The target was an antibiotic biosynthesis monooxygenase from Bacillaceae, or possibly one domain of it. Its binding site was mainly helical, with contributions from neighbouring strands and loops.

Target sequence: MNVYIATGTLDFLKKIEKKYANEQMLAMLNENGAILLHETNGQTVFNEPRRFEVLESYGLLKKEGFVVMNNISVTNEGRPLFEHQFKQIAGTVVNTQGLTALRLLRPLSSNPYIIMTVWENKVLYQNWQSSNKTFDQLKVAFDGQHNIFTSVPNTNKYTIAEND

Starting minibinder, 73 residues: MKLTAEELDDLAFLVLMAFMVGADPDSPNNAEFAEVLGIDPDDPDRSEKIKEKLADLYNEFIRRYREAKAAEQ

The predicted pose of the binder on its target:
């Protein structure tokens, strides 16, 4: 199972989604633009997509909801350990109220790994963030060291573009 | 104090979770999380500084993990 992601104008991407209505596709947008996600065991329909393998999958991708994508760039040397930890993340999230889908995406090229979660709405996502006690544990563990490497992780958030 | 490979793995995992639940500028935890990391919670760049500090911590814990695993062989 693979995921392919294309960028473009919402109008253009919605035309592609409509043309391939039998495919599992999800158009979504935020303040920075629109993307179209295609999940398939078959061939991509995009010319130059970002390409991912699905490592973990929970839930069905509905044509509604609030999408969060955490992008994490990892060195080649760090990949085996990171993937071990990456798969554990699914276990911490999958039974959360409001979560409708989860995908752990491994890049097939050098682009970042993506943790994709889909929520019924933004409020339920924020409730999950608030209920997680990770920062209490960090207060005990950290001493404030830093050294440089690669790009910083980022988070992209989207609203699914409803059509019908 | 020398941390075991298992302890370093657990700390690296906590950093990944902290990114998901604290580094997001819209997170309810963001300002408190800045304080935990020694970042001014009123800094307009606090979320970027949080992300940079978490990335540095992750890389440091992974480096120490690899050293601890090598020492176990």

The binder met this site with three helices and the loop following the first. Below, residues numbered up to 66 belong to the binder, and those from 70 upward to the target. All structures and effects were computed, and none was confirmed by experiment. Each mutant was built on the running best and compared with it.

## Mutant 1

V21Q, L57V and I62D altered one residue in each of three places: Val21 in helix 1 touched target Trp128, Gln129 and Asn132, while in helix 3 Leu57 met Phe142 and Ile62 met Leu81. Predicted binding was essentially unchanged, and the starting design stayed. Gln21 hydrogen-bonded to the Trp128 backbone, but Met20 lost its bond to Gln129, perhaps an even trade.

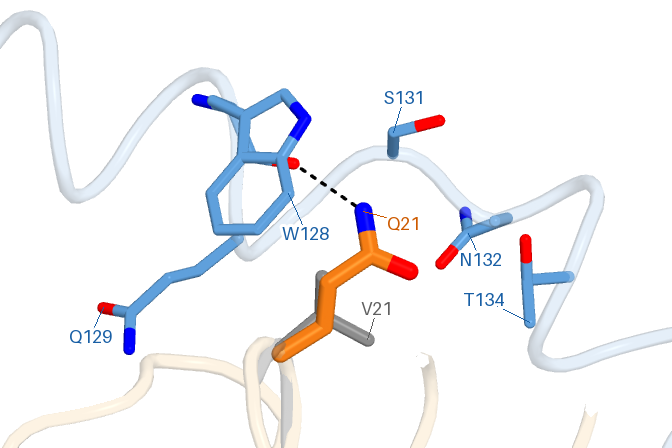
V21Q near Trp128, Gln129 and Asn132, with the old side chain gray, the new one orange and target residues blue. The close-ups each come from a single predicted structure, whose polar contacts are dashed; the text counts only contacts that most of the models share.

## Mutant 2

L14F and L16F enlarged two helix 1 leucines, the first touching Gln137 and the second Phe82, Gln85 and Ile89. The pair was predicted to impair binding and was dropped. No reliable pose emerged; the rings may have crowded the interface.

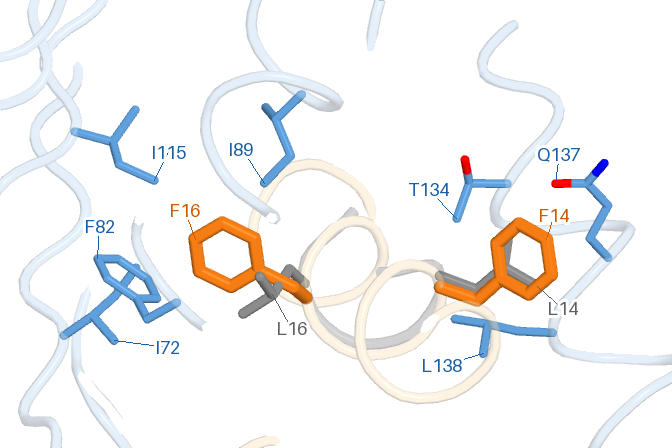
L14F and L16F near Phe82, Ile89 and Gln137.

## Mutant 3

V21A trimmed the valine beside Trp128, and V36I lengthened a helix 2 residue resting on Lys139. This was a poorer predicted binder, also discarded. Its placement was uncertain, though lost packing at position 21 was a plausible cause.

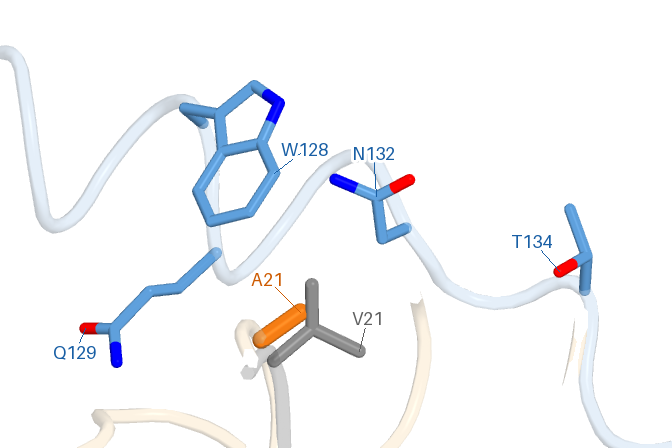
V21A near Trp128, Gln129 and Asn132.

## Mutant 4

D9E, F13V and L16N all fell in helix 1. Asp9 had hydrogen-bonded to Gln85, Phe13 lay against Gln88, Ile89 and Thr92, and Leu16 against Phe82, Gln85 and Ile89. The mutations were predicted to impair binding and were rejected. The model found no dependable pose, possibly because smaller or polar side chains covered the hydrophobic patch poorly.

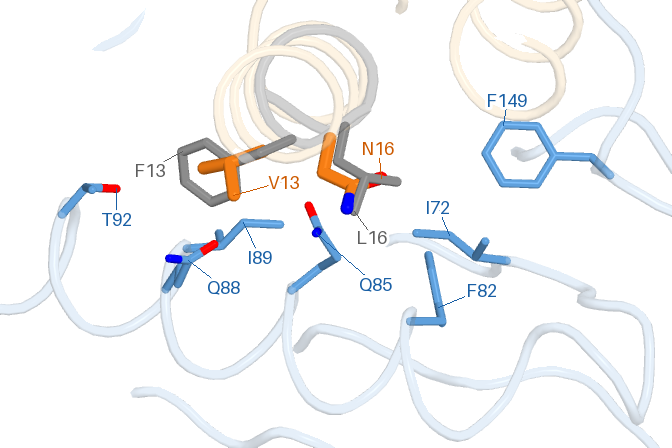
F13V and L16N near Phe82, Gln85 and Ile89.

## Mutant 5

E32I replaced a helix 2 glutamate that touched Phe135 and formed a salt bridge with Lys139; E48R changed a helix 3 residue grazing Val152. Predicted binding held level, so neither was kept. Ile32 still met Phe135, now joined by Val36, which may have offset the lost salt bridge.

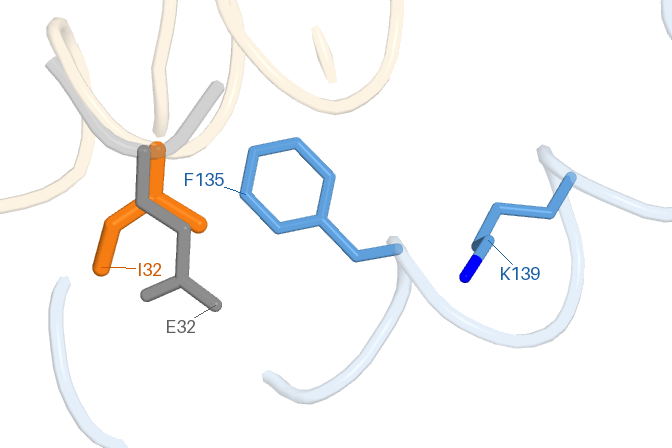
E32I near Phe135 and Lys139.

## Mutant 6

D10K and A18G changed helix 1, where Asp10 had no stable target contact and Ala18 only brushed Thr134 and Leu138. The result was a better predicted binder and became the running best. Lys10 remained out of contact and Gly18 skimmed Thr134, so the contacts did not explain the gain.

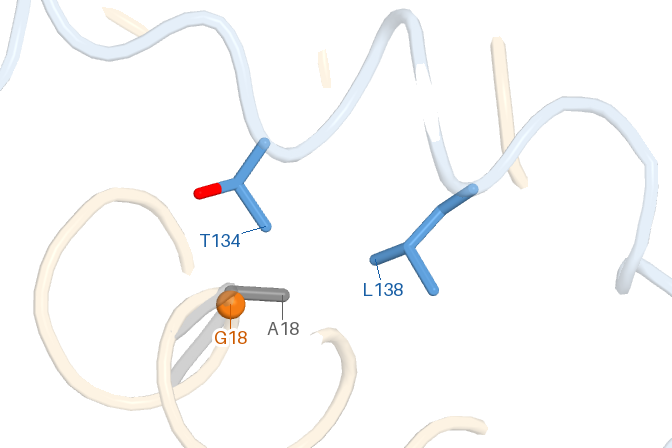
A18G near Thr134 and Leu138.

## Mutant 7

D9E, V36I and R66Y came next. Asp9 had hydrogen-bonded to His84 and Gln85, Val36 touched Phe135, Lys139 and Phe142, and Arg66 in helix 3 bonded to the Glu77 backbone. With no appreciable change in predicted binding, the running best stood. Glu9 kept a backbone bond to Gln85 and reached Leu81, Ile36 retained only Phe135, and Tyr66 made glancing contacts, suggesting that the lost interactions were modest or compensated.

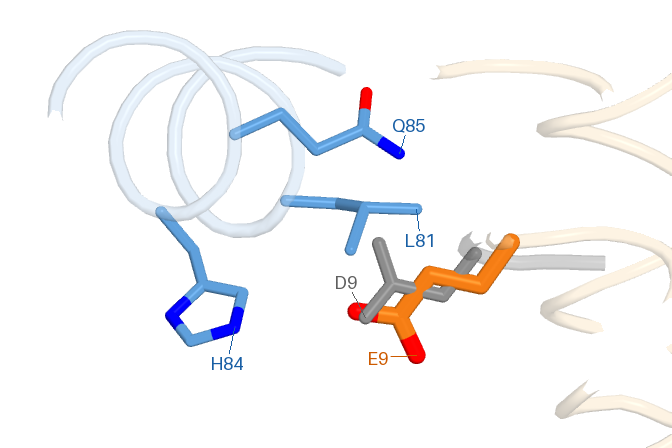
D9E near Leu81, His84 and Gln85.

## Mutant 8

F13N removed the ring lying across Gln85, Gln88, Ile89 and Thr92, while N59S shortened a helix 3 residue bonded to the backbones of Ile148 and Phe149. Together they were predicted to impair binding and were set aside. Ser59 still found backbone partners, but Asn13 made only a backbone bond to Gln85, and Met20 left Ile89. Lost hydrophobic cover was the likelier cause.

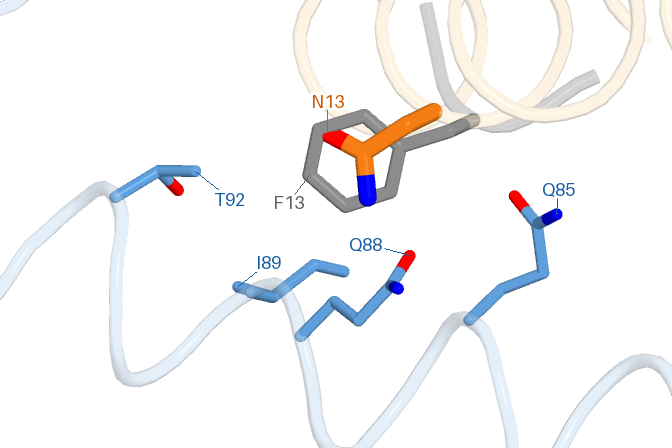
F13N near Gln85, Gln88, Ile89 and Thr92.

## Mutant 9

L11V, L57A and Y65I shrank residues that respectively grazed Leu138 and Ala141, lay against Phe142 and Gly144, and touched Leu81. The mutant was an equivalent predicted binder and was not adopted. The pose shifted, Val11 lost contact, Ala57 only brushed Phe142 and Ile65 kept Leu81, suggesting that these positions tolerated smaller side chains.

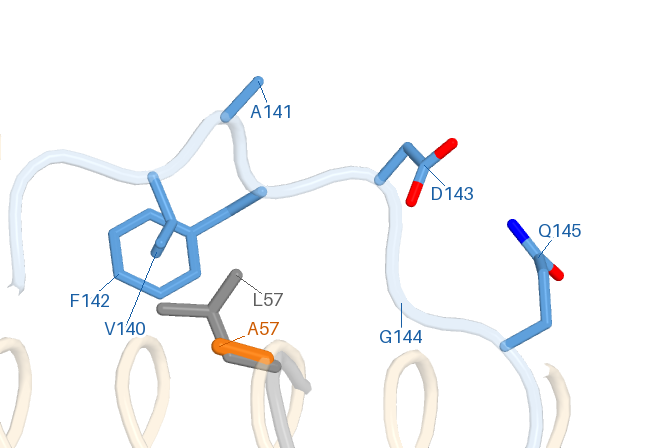
L57A near Phe142 and Gly144.

## Mutant 10

L14A shortened the leucine against Thr134, Gln137 and Leu138. It accompanied V36I, beside Phe135, Lys139 and Phe142, and R66Y, at the Glu77 backbone. The combination was predicted to improve binding and was carried forward. Ala14 touched Gln137, Ile36 and Val15 both reached Leu138, and Tyr66 bonded to the Leu81 backbone. Since V36I and R66Y had been neutral alongside D9E, the small alanine may have helped helix 1 settle, although no mutant isolated it.

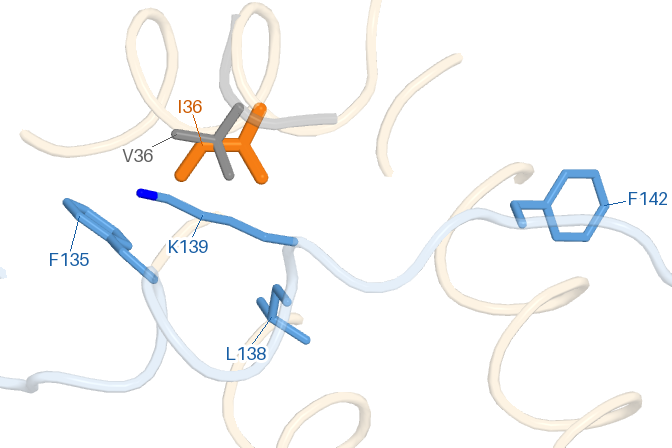
V36I near Phe135, Leu138 and Lys139.

## Mutant 11

M20Y, F33L and E60P altered all three helices. Met20 had nestled among Ile89, Ile115 and Trp128, Phe33 touched Phe135 and Leu138, and Glu60 met Gly144. This was a much poorer predicted binder and was abandoned. No trustworthy pose was found; tyrosine might have overfilled the pocket, or proline disrupted helix 3.

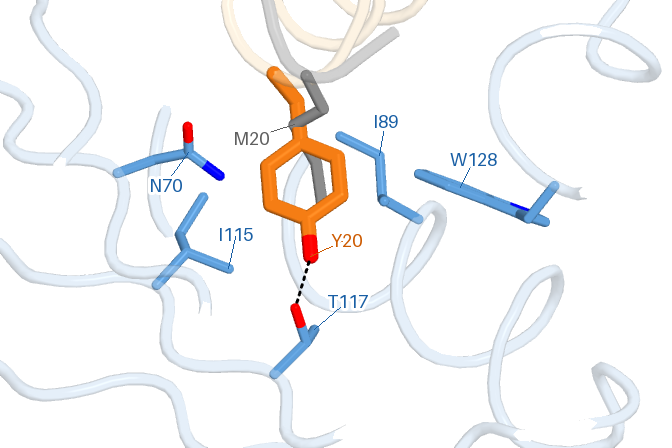
M20Y near Ile89, Ile115 and Trp128.

## Mutant 12

A12M extended a helix 1 alanine that skimmed Gln85, and P28V replaced the loop proline against Gln126 and Gln129. These mutations were predicted to impair binding and were not retained. Met12 reached Leu81 and Gln85, and Val28 moved to Ser130, but Asp9 lost its backbone bond to Gln85 and Met20 left Ile89. The added bulk may have displaced helix 1.

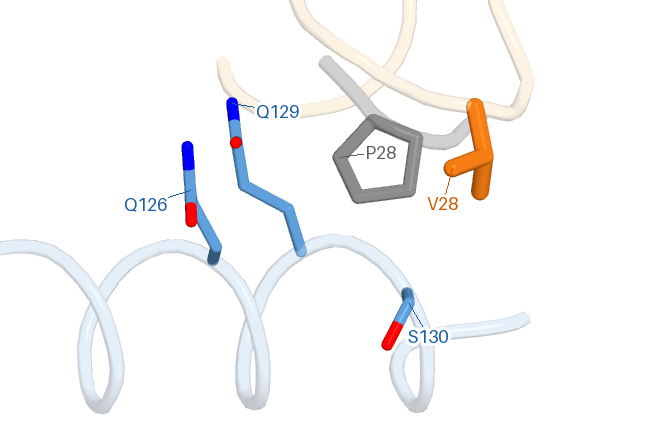
P28V near Gln126, Gln129 and Ser130.

## Mutant 13

F33L, at Phe135 and Leu138, was paired with D56Y, whose helix 3 aspartate touched Phe142. A better predicted binder resulted and took over as the running best. Leu33 kept Phe135, while Tyr56 had no stable partner. In a shifted pose, Val21 reached Phe135, and target Lys133 gained a hydrogen bond from Asn29 and a salt bridge with Glu32, so the benefit was probably indirect.

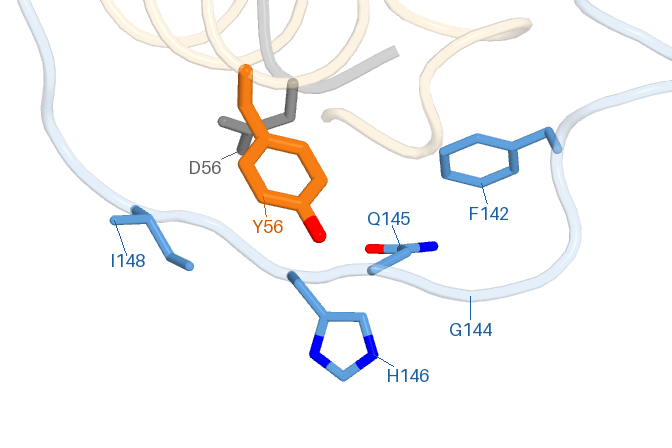
D56Y near Phe142 and Gly144.

## Mutant 14

A14V enlarged the alanine now against Thr134 and Leu138, and M20Q put an amide among Ile89, Ile115 and Trp128. The pair was predicted to impair binding, leaving the running best in place. Val14 touched more of the target, but Val15 lost Leu138; Gln20 bonded to Asn70 but lost Trp128. Extra bulk at 14 or polarity in a hydrophobic pocket could have been responsible.

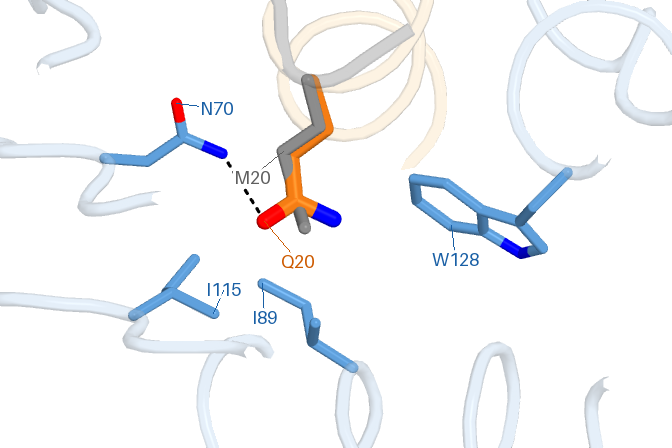
M20Q near Asn70, Ile89, Ile115 and Trp128.

## Mutant 15

F19Q replaced a helix 1 ring against the strand residues Asn70 and Ile72, and I62V shortened the isoleucine at Gly78. They were predicted to improve binding, and both were kept. Gln19 retained Ile72, Val62 met Leu81, Met17 exchanged Trp128 for Asn132, and Asp24 hydrogen-bonded to Tyr125 and Gln129. A slimmer residue at 19 may have let the neighbouring loop seat better.

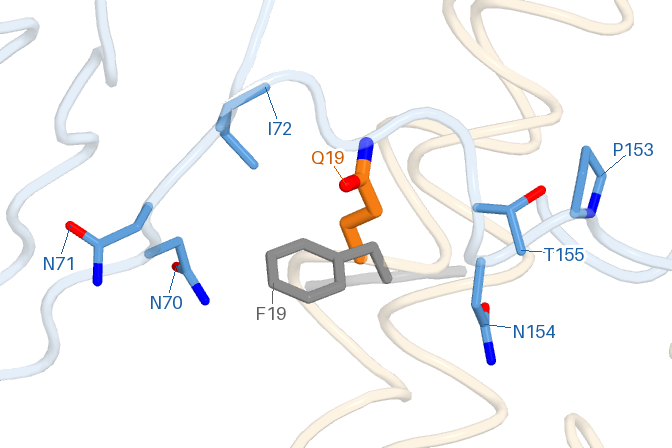
F19Q near Asn70 and Ile72.

## Mutant 16

A14N introduced an amide beside Thr134 and Leu138, while Q19F restored the ring at Ile72. The mutant was a far poorer predicted binder and was discarded. Phe19 spread onto Asn70, Pro153 and Asn154, yet Asn14 lost Leu138, Phe13 lost Thr134, and Met17 lost Ile89 and Asn132. Either mutation may have unseated helix 1.

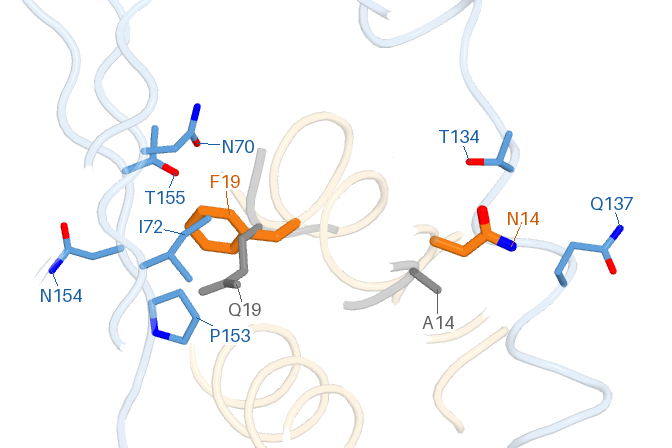
Q19F and A14N near Asn70, Ile72 and Thr134.

## Mutant 17

I36L reshaped the residue against Phe135, Leu138 and Lys139, and R64E reversed a helix 3 charge that grazed Ile148 and Phe149. They were predicted to impair binding severely and were rejected. Leu36 kept Lys139 but traded Phe135 and Leu138 for Phe142, Glu64 brushed Val152 and Pro153, and Leu11, Ala14 and Val15 lost contacts. Branching close to the backbone may have mattered at 36, though the charge reversal could not be excluded.

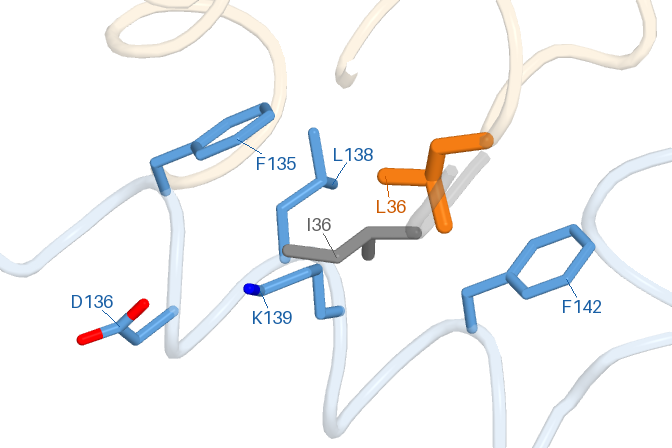
I36L near Phe135, Leu138, Lys139 and Phe142.

## Mutant 18

L11K, L54V and Y58Q were combined. Leu11 had touched Ala141; in helix 3, Leu54 skimmed Leu138, and Tyr58 lay against Phe82 while hydrogen-bonding to Gln85. This much poorer predicted binder was not kept. Its pose was unresolved, but losing the tyrosine ring or placing a charge beside Ala141 could have contributed.

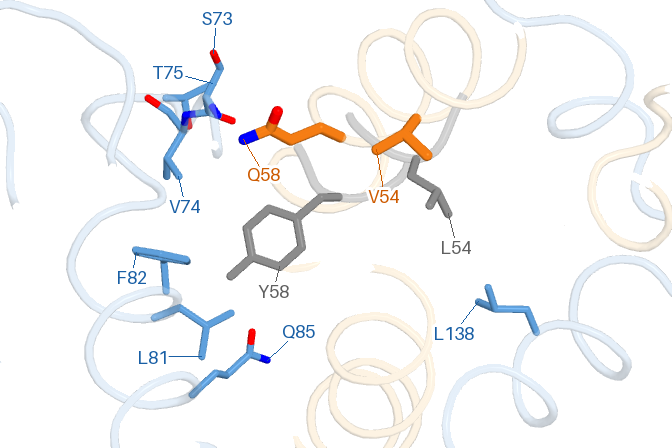
Y58Q and L54V near Phe82, Gln85 and Leu138, with the mutant laid onto the earlier design's pose.

## The design and its target

The overall best was mutant 15, carrying D10K, L14A, A18G, F19Q, F33L, V36I, D56Y, I62V and R66Y. It was a far better predicted binder than the start, with a confidently modelled interface.

Final sequence: MKLTAEELDKLAFAVLMGQMVGADPDSPNNAELAEILGIDPDDPDRSEKIKEKLAYLYNEFVRRYYEAKAAEQ

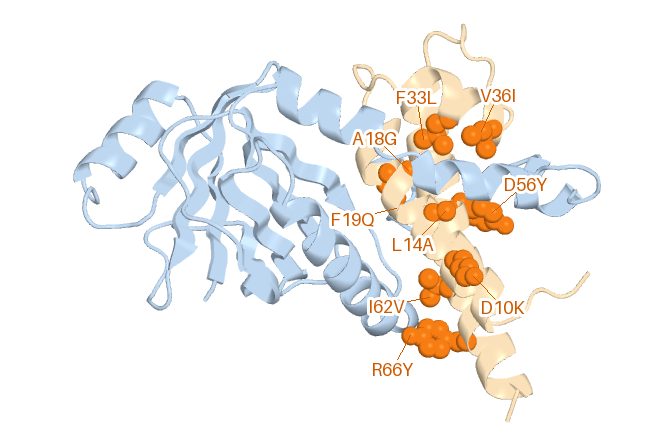
The final complex, with the target pale blue, the binder pale orange and side chains differing from the start as orange spheres.

Because mutations came in groups, preferences at single positions remained inferences. The predictions favored a hydrophobic helix 1 face, with Phe13, Leu16, Met17 and Met20 around target Ile89 and Val21 against Trp128. They also favored a small residue at 14, glutamine at 19, isoleucine at 36 against Phe135 and Leu138, and tyrosine at 58 against Phe82. Polar partners framed this core: Asp9 with Gln85, Asp24 with Tyr125 and Gln129, Asp26 with Lys122, and Asn29 and Glu32 with Lys133.

The predictions disfavored mutants with polar replacements at 13, 16 or 20, added bulk at 12, 14 or 20, leucine at 36, or proline within helix 3. Overall, they favored side chains that fitted closely while leaving helix 1 seated on the target's hydrophobic surface.